# Mutating a minibinder against a cupin domain protein

The target was the (S)-ureidoglycine aminohydrolase cupin domain-containing protein from Alphaproteobacteria.

Target sequence: MTCLKKIDHDPASPPESSKALPGRLIAGDPSYLTWALDRSREGATDGPVRTGIWEATPGETVSIKGDSFEFCHILSGRIELTEDGQAPVTFRGGDSFIMKPGFRGVWKTLETVRKIYVIVG

Starting minibinder sequence: MTKEEIKEELEEFFDTFFEIVNDPQAKKLFKAFLEDEDLFEFYLDNYDLFQDKFDSLVDALESGDYEDAINDFFNFMNKIYSQYYEEKGGNFNQ

Folding the sequences together gives this model.
């Protein structure tokens, strides 16, 4: 097993397709593609480290991180992310952000978005 | 416990929980969970996997730690969804 792994932004492997969870859907009918590229178990007591590529078509859903931490880098597209009680923030290609444990808010995909993600926990 | 007993315990607890904790997003998510027959059957079939999260939620509510109870509710739900989608070869990323 090697410890260095490149994350291709346009992976050759097929993605998993999915739809918004009914309990999280606010508006639209977004479709998701997920390339779950790595799952590392070592060194963490609060669960694995998951890395991959994710794509979403326009739509609006609730995003709730619970105890998880997520780092996102937007490769393309545009979203509006609104934490409960806060003003909305727009992210687009080239932008990075984190959602810390306890994050609750609304993810609104304005233009089909592709991101690299790292989820801890 | 039988599946019916597990279901009754869950419903009775959450009837009380939502009378005390008024969180519309939590109510919507729980309702969607109960209405998804495949997901709920997965929960019943794998009850033991989620018991520690459920116990933490019960403890938080009984202690009057309602902010912790809401957080524990979402952790409970997220674990169920995560395990369900992993078993189907997917990834829970919402």
């Amino acid at each position: 097993m090697t410890c260095l792994k490149k994350i291709d932004h346009d992976p050759a492997s097929p993605p998993e397709s999915s739809k918004a969870l009914p309990g999280r859907l606010i508006a639209g009918d977004p479709s998701y593609l997920t390339w779950a590229l790595d799952r590392s178990r070592e060194g963490a007591t609060d669960g694995p480290v998951r890395t991959g590529i994710w794509e979403a078509t326009p739509g609006e859903t609730v995003s709730i991180k619970g105890d998880s931490f997520e780092f996102c880098h937007i490769l393309s597209g545009r979203i509006e992310l609104t934490e409960d009680g806060q003003a909305p923030v727009t992210f687009r290609g080239g932008d990075s952000f984190i959602m810390k444990p306890g994050f609750r808010g609304v993810w609104k995909t304005l233009e089909t978005v592709r991101k690299i993600y790292v989820i801890v926990g | 416990m039988t599946k019916e007993e597990i279901k009754e315990e869950l419903e009775e607890f959450f009837d009380t929980f939502f009378e005390i904790v008024n969180d519309p997003q939590a109510k919507k998510l729980f309702k969607a969970f109960l209405e998804d027959e495949d997901l709920f059957e997965f929960y019943l079939d794998n009850y033991d996997l989620f018991q520690d999260k459920f116990d933490s939620l019960v403890d938080a509510l009984e202690s009057g730690d309602y902010e912790d109870a809401i957080n524990d509710f979402f952790n409970f739900m997220n674990k169920i969804y995560s395990q369900y989608y992993e078993e189907k070869g997917g990834n829970f990323n919402q």

All structures and outcomes here were computed, and none was measured in an experiment.

## Y85M

Y85M reduced predicted binding relative to the starting design, the initial baseline. Tyr85, in the binder's fourth helix, had rested against the target's Leu21. Methionine is also hydrophobic but lacks the ring and hydroxyl. The variant could not be placed reliably, so its contacts were unknown.

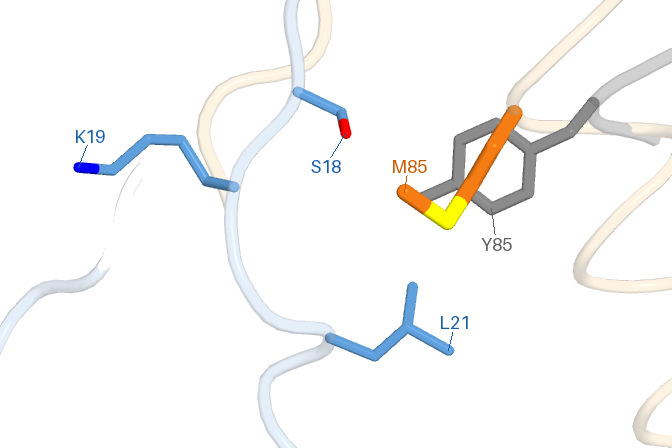
Y85M laid onto the baseline pose near target Ser18, Lys19 and Leu21, with the old side chain gray, the new one orange and target residues blue. Dashes in these pictures mark polar contacts in a single prediction; the text follows the consensus of the predictions, so the two can differ.

## N78H

Computed binding went down with N78H. Asn78, also in the fourth helix, had hydrogen-bonded to target Arg24 and the backbone of Ile64. The bulkier histidine may have fitted poorly in this particular design, though the modelled complex was too uncertain to tell.

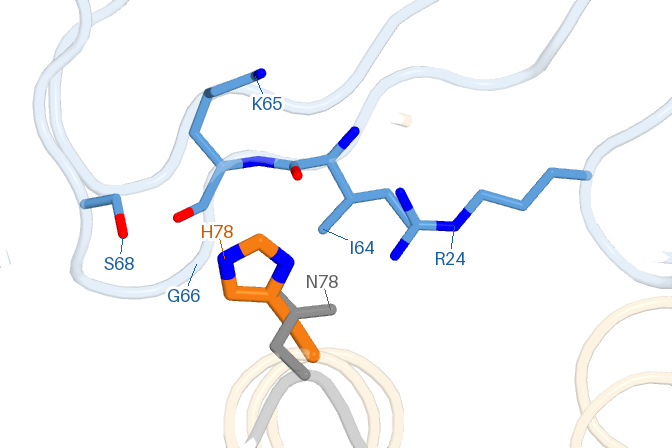
N78H beside target Arg24, Ile64, Lys65 and Gly66.

## S56A + N78H + Y85M

Together, S56A + N78H + Y85M reduced predicted binding, again with no dependable pose. Ser56, in the binder's third helix, had made no lasting target contact. The other two mutations had each been unfavorable alone, so the alanine's effect could not be judged.

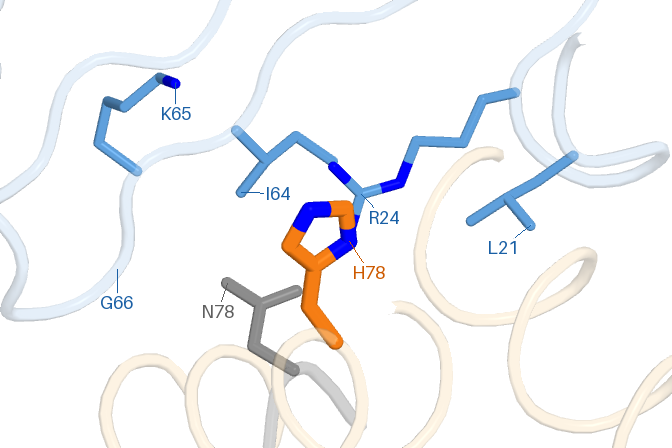
N78H laid onto the baseline pose near target Leu21, Arg24, Ile64, Lys65 and Gly66.

## Q25L + A32G + N75I

With Q25L + A32G + N75I, computed binding went up, and this variant became the baseline. In the binder's second helix, Leu25 kept the glutamine's contact with target Val62 but gave up its hydrogen bond to Arg104. Gly32 only grazed target Pro22 and Gly23, where alanine had leaned on Pro22. In the fourth helix, Ile75 stayed against target Gly66 and Asp67 without the asparagine's hydrogen bonds.

Binder Leu29 also reached target Ile64, and binder Asp36 and Leu39 met Pro22, while the binder's tail lost hydrogen bonds to Arg50. Added nonpolar contact may have outweighed the polar losses, but no single mutation could be credited.

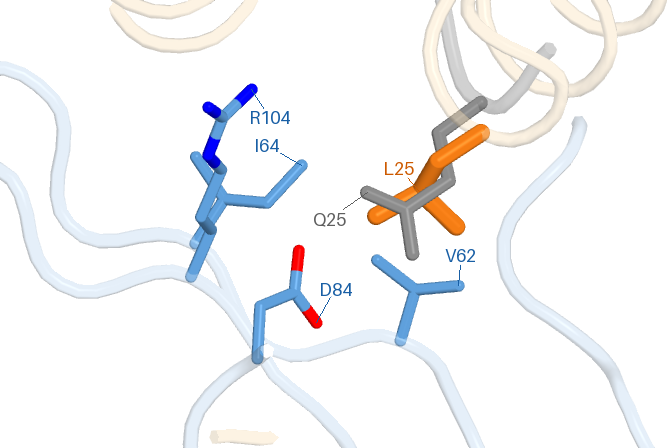
Q25L with target Val62, Ile64, Asp84 and Arg104.

## I75H + Y81F + E86Y

Predicted binding was greatly reduced by I75H + Y81F + E86Y, all in the fourth helix. Ile75 had lain against target Gly66 and Asp67. Tyr81 had contacted target Leu21, Pro22 and Arg24 and hydrogen-bonded to the Pro22 backbone, which phenylalanine's side chain cannot do. Glu86 had formed salt bridges with target Arg39 and Arg50, and tyrosine lacks the necessary charge. With no trustworthy pose, any of these changes could have been responsible.

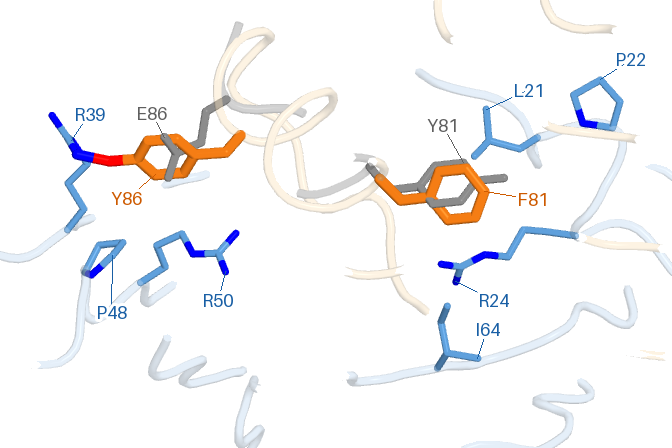
Y81F + E86Y near target Leu21, Pro22, Arg24, Arg39 and Arg50.

## L25Q + L29F + G90E

Computed binding went down sharply for L25Q + L29F + G90E, and the binder's placement became uncertain. Leu25 had touched target Val62, and Leu29 had fitted against Arg24 and Ile64, where phenylalanine might be too large. Gly90, in the binder's tail, had made a backbone hydrogen bond to target Glu16, which could repel an incoming glutamate. These possibilities could not be separated.

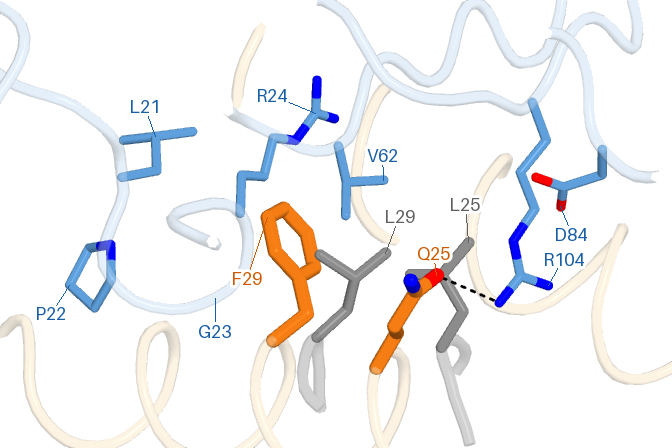
L25Q + L29F near target Gly23, Arg24, Val62 and Arg104.

## N78H

On the baseline carrying Q25L + A32G + N75I, N78H improved predicted binding and was carried forward. Asn78 had touched target Ile64 and hydrogen-bonded to Arg24 and the Lys65 backbone. Histidine lost the Arg24 bond but kept the backbone bond, and its ring lay along Ile64, Lys65 and Gly66.

Binder Leu25 gained contact with target Gly105, and binder Lys28 with Arg24 and Ile26. The salt bridge from binder Asp23 to Arg104 disappeared, as did the recently gained Pro22 contacts. Since N78H had been unfavorable in the starting design, the earlier mutations may have seated the binder in a way that suited the ring.

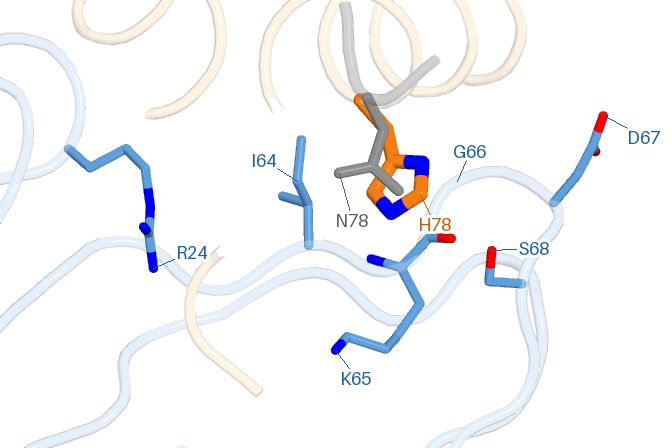
N78H with target Arg24, Ile64, Lys65, Gly66 and Asp67.

## G32N

G32N greatly reduced predicted binding. Gly32, in the binder's second helix, had only brushed target Gly23. An asparagine could crowd the target backbone there, although no reliable pose was available to confirm this.

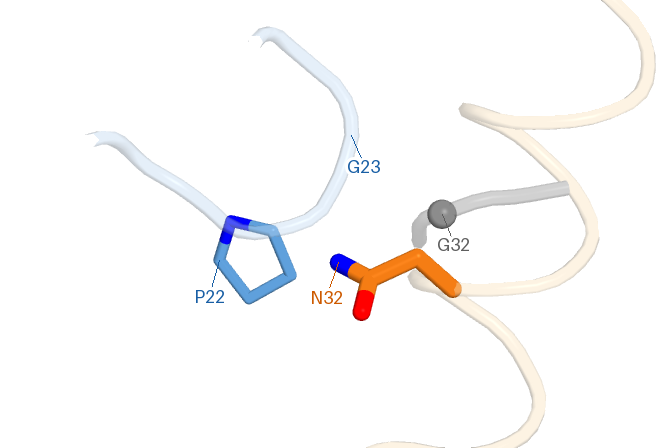
G32N opposite target Pro22 and Gly23.

## D36K

After D36K, computed binding went down steeply and the model found no convincing placement. Asp36, in a binder loop, had made only glancing contact with target Leu21 and Pro22. Those contacts did not explain so large an effect from reversing its charge.

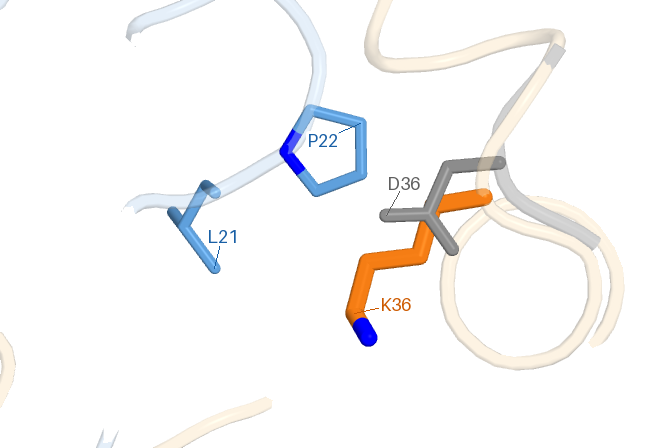
D36K near target Leu21 and Pro22.

## N91T

Predicted binding was essentially unchanged by N91T, and the baseline stayed. Asn91, in the tail, had skimmed target Thr34, Trp54, Tyr117 and Ile119, whereas threonine settled against Arg50 and Tyr117. Binder Asn93 gained contacts with target Trp54, Lys115 and Tyr117, but binder Tyr85 lost its hydrogen bond to Arg24. The gains and the loss may have cancelled.

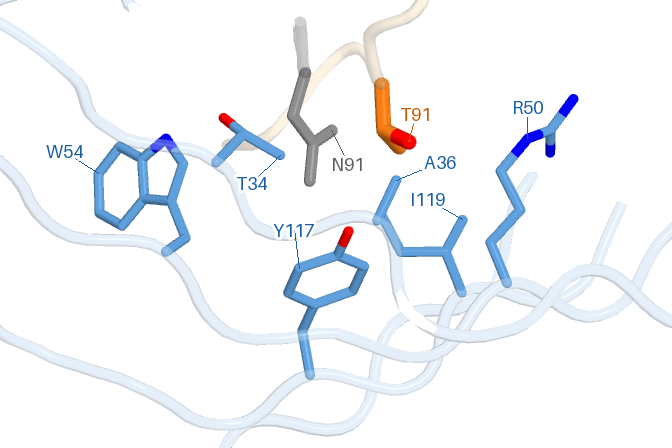
N91T among target Thr34, Arg50, Trp54, Tyr117 and Ile119.

## L25M

Computed binding went down with L25M. Leu25 had contacted target Gly105, and the longer methionine also reached Val62 and Arg104. The Asp23 salt bridge to target Arg104 returned, among other gains. However, binder Lys28 lost target Ile26, Tyr84 lost Leu21, and Tyr85 lost its bond to Arg24. The extra reach may have shifted the binder at a cost elsewhere.

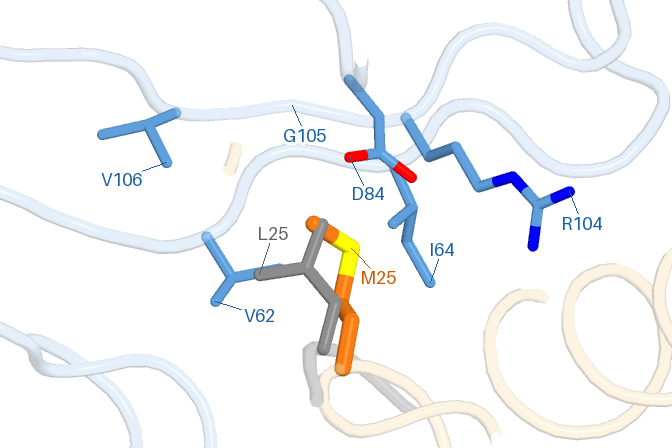
L25M with target Val62, Ile64, Arg104 and Gly105.

## G32S

G32S brought a large reduction in predicted binding, leaving the pose unresolved. Serine is only modestly larger than the glycine that had sat by target Gly23. Together with the asparagine result, this suggested little room for a polar side chain in this baseline, although the starting design had accommodated alanine.

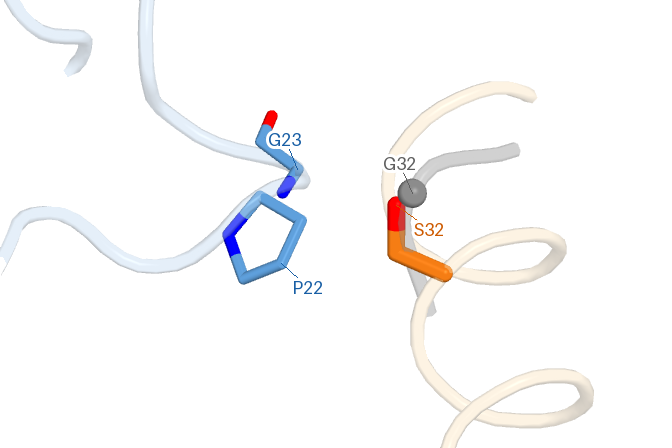
G32S facing target Pro22 and Gly23.

## E86D

Predicted binding was reduced by E86D. Glu86 had formed salt bridges to Arg39 and Arg50 on the target's strands, but the shorter aspartate reached only Arg50. Binder Leu25 and Lys28 also lost contacts, while Asn91 gained a backbone hydrogen bond to target Thr34. Length therefore appeared to matter as well as charge.

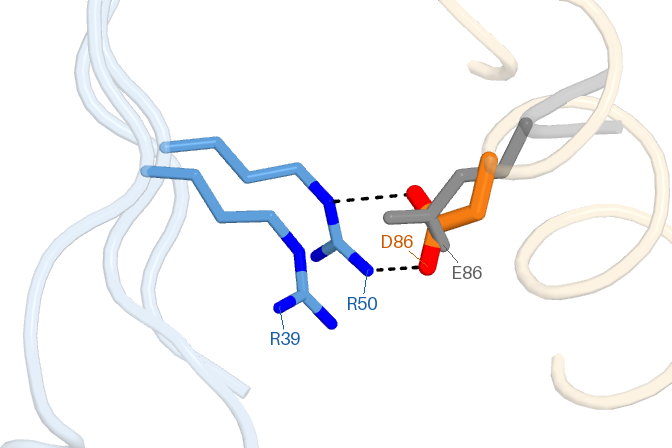
E86D with target Arg39 and Arg50.

## I75D + G90A + F92V

For I75D + G90A + F92V, computed binding went down. Where Ile75 had rested on target Gly66 and Asp67, aspartate hydrogen-bonded to the Asp67 backbone but brought like charges together. Ala90, like glycine, scarcely reached the target. In the tail, Phe92 had lain against target Arg24 and Ile64, while the smaller valine only brushed Arg24 and Lys65. Repulsion and lost packing were both plausible causes, and neither was isolated.

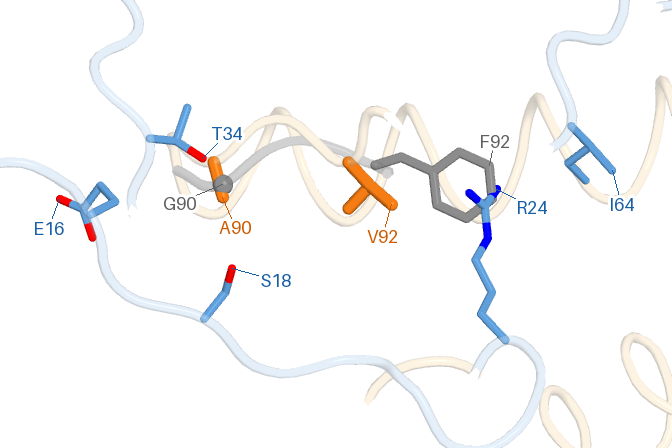
G90A + F92V near target Glu16, Ser18, Arg24, Thr34 and Ile64.

## G90L

G90L greatly improved predicted binding and gave a new baseline. Gly90 had hardly touched Glu16 and Thr34 on the target's strands, whereas leucine pressed against both. Binder Glu86 and Asn91 gained packing against target Arg50, and binder Asn93 against Trp54, though binder Lys28 lost Arg24. Leucine probably covered surface that glycine and alanine left open, without glutamate's charge, and may have steadied the tail.

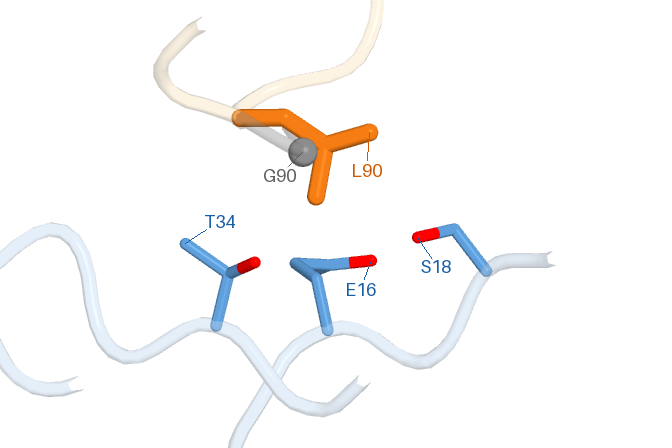
G90L with target Glu16, Ser18 and Thr34.

## Y85M

On this baseline, Y85M reduced predicted binding, so tyrosine was retained. Methionine kept the contact with target Leu21 but could not replace the hydroxyl's hydrogen bond to Arg24. Binder Glu86, Leu90 and Gln94 also lost contacts. As methionine had been unfavorable in the starting design too, the ring may have mattered along with the hydroxyl.

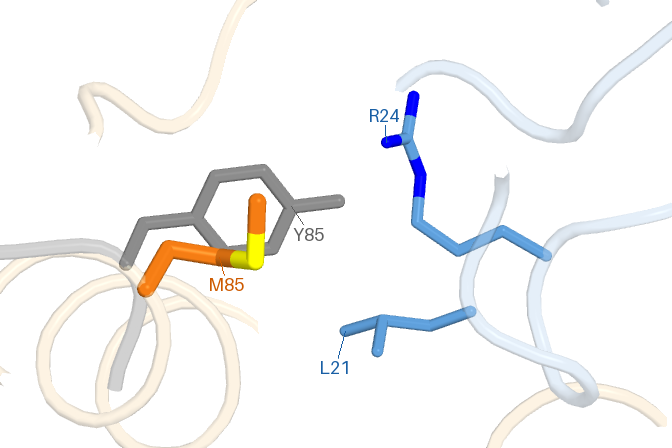
Y85M beside target Leu21 and Arg24.

## The final design and the target's preferences

The best design carried Q25L + A32G + N75I + N78H + G90L. Its predicted binding was greatly improved over the start, and its interface was modelled with confidence.

Final sequence: MTKEEIKEELEEFFDTFFEIVNDPLAKKLFKGFLEDEDLFEFYLDNYDLFQDKFDSLVDALESGDYEDAINDFFIFMHKIYSQYYEEKGLNFNQ

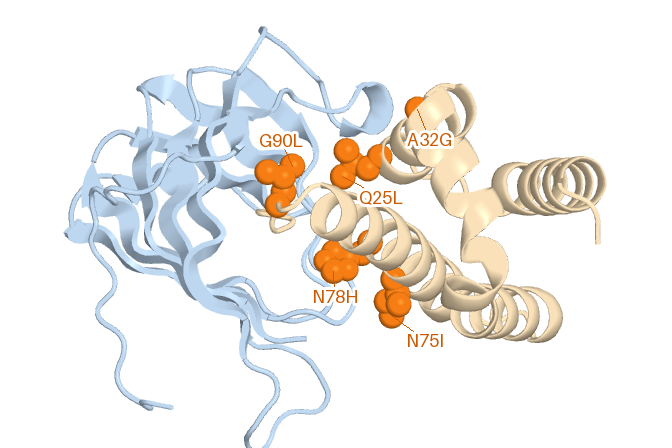
The final complex, with the target pale blue, the binder pale orange and the side chains that differ from the start as orange spheres.

The predictions favored nonpolar contact along the target's Val62 to Asp67 stretch, supplied by binder Leu25, Leu29, Phe74, Ile75 and Phe92. His78 added a ring and a backbone hydrogen bond there, but helped only after the first accepted mutations. Around target Leu21, the interface used binder Tyr81, Tyr84 and Tyr85, the last also hydrogen-bonding to Arg24.

The clearest preferences were for leucine at binder position 90, against target Glu16 and Thr34, glutamate at 86, long enough to reach both Arg39 and Arg50, and glycine at 32, close to Gly23. Position 91 accepted asparagine or threonine. Binder Asn93 and Gln94, never mutated, held the tail against target Trp54 and Arg24.

The predictions disfavored serine or asparagine at binder position 32, lysine at 36, methionine at 25 or 85, and aspartate at 86. Acidic side chains facing target Glu16 or Asp67, and a smaller side chain at binder position 92, also looked unfavorable, though they were tested only in combination.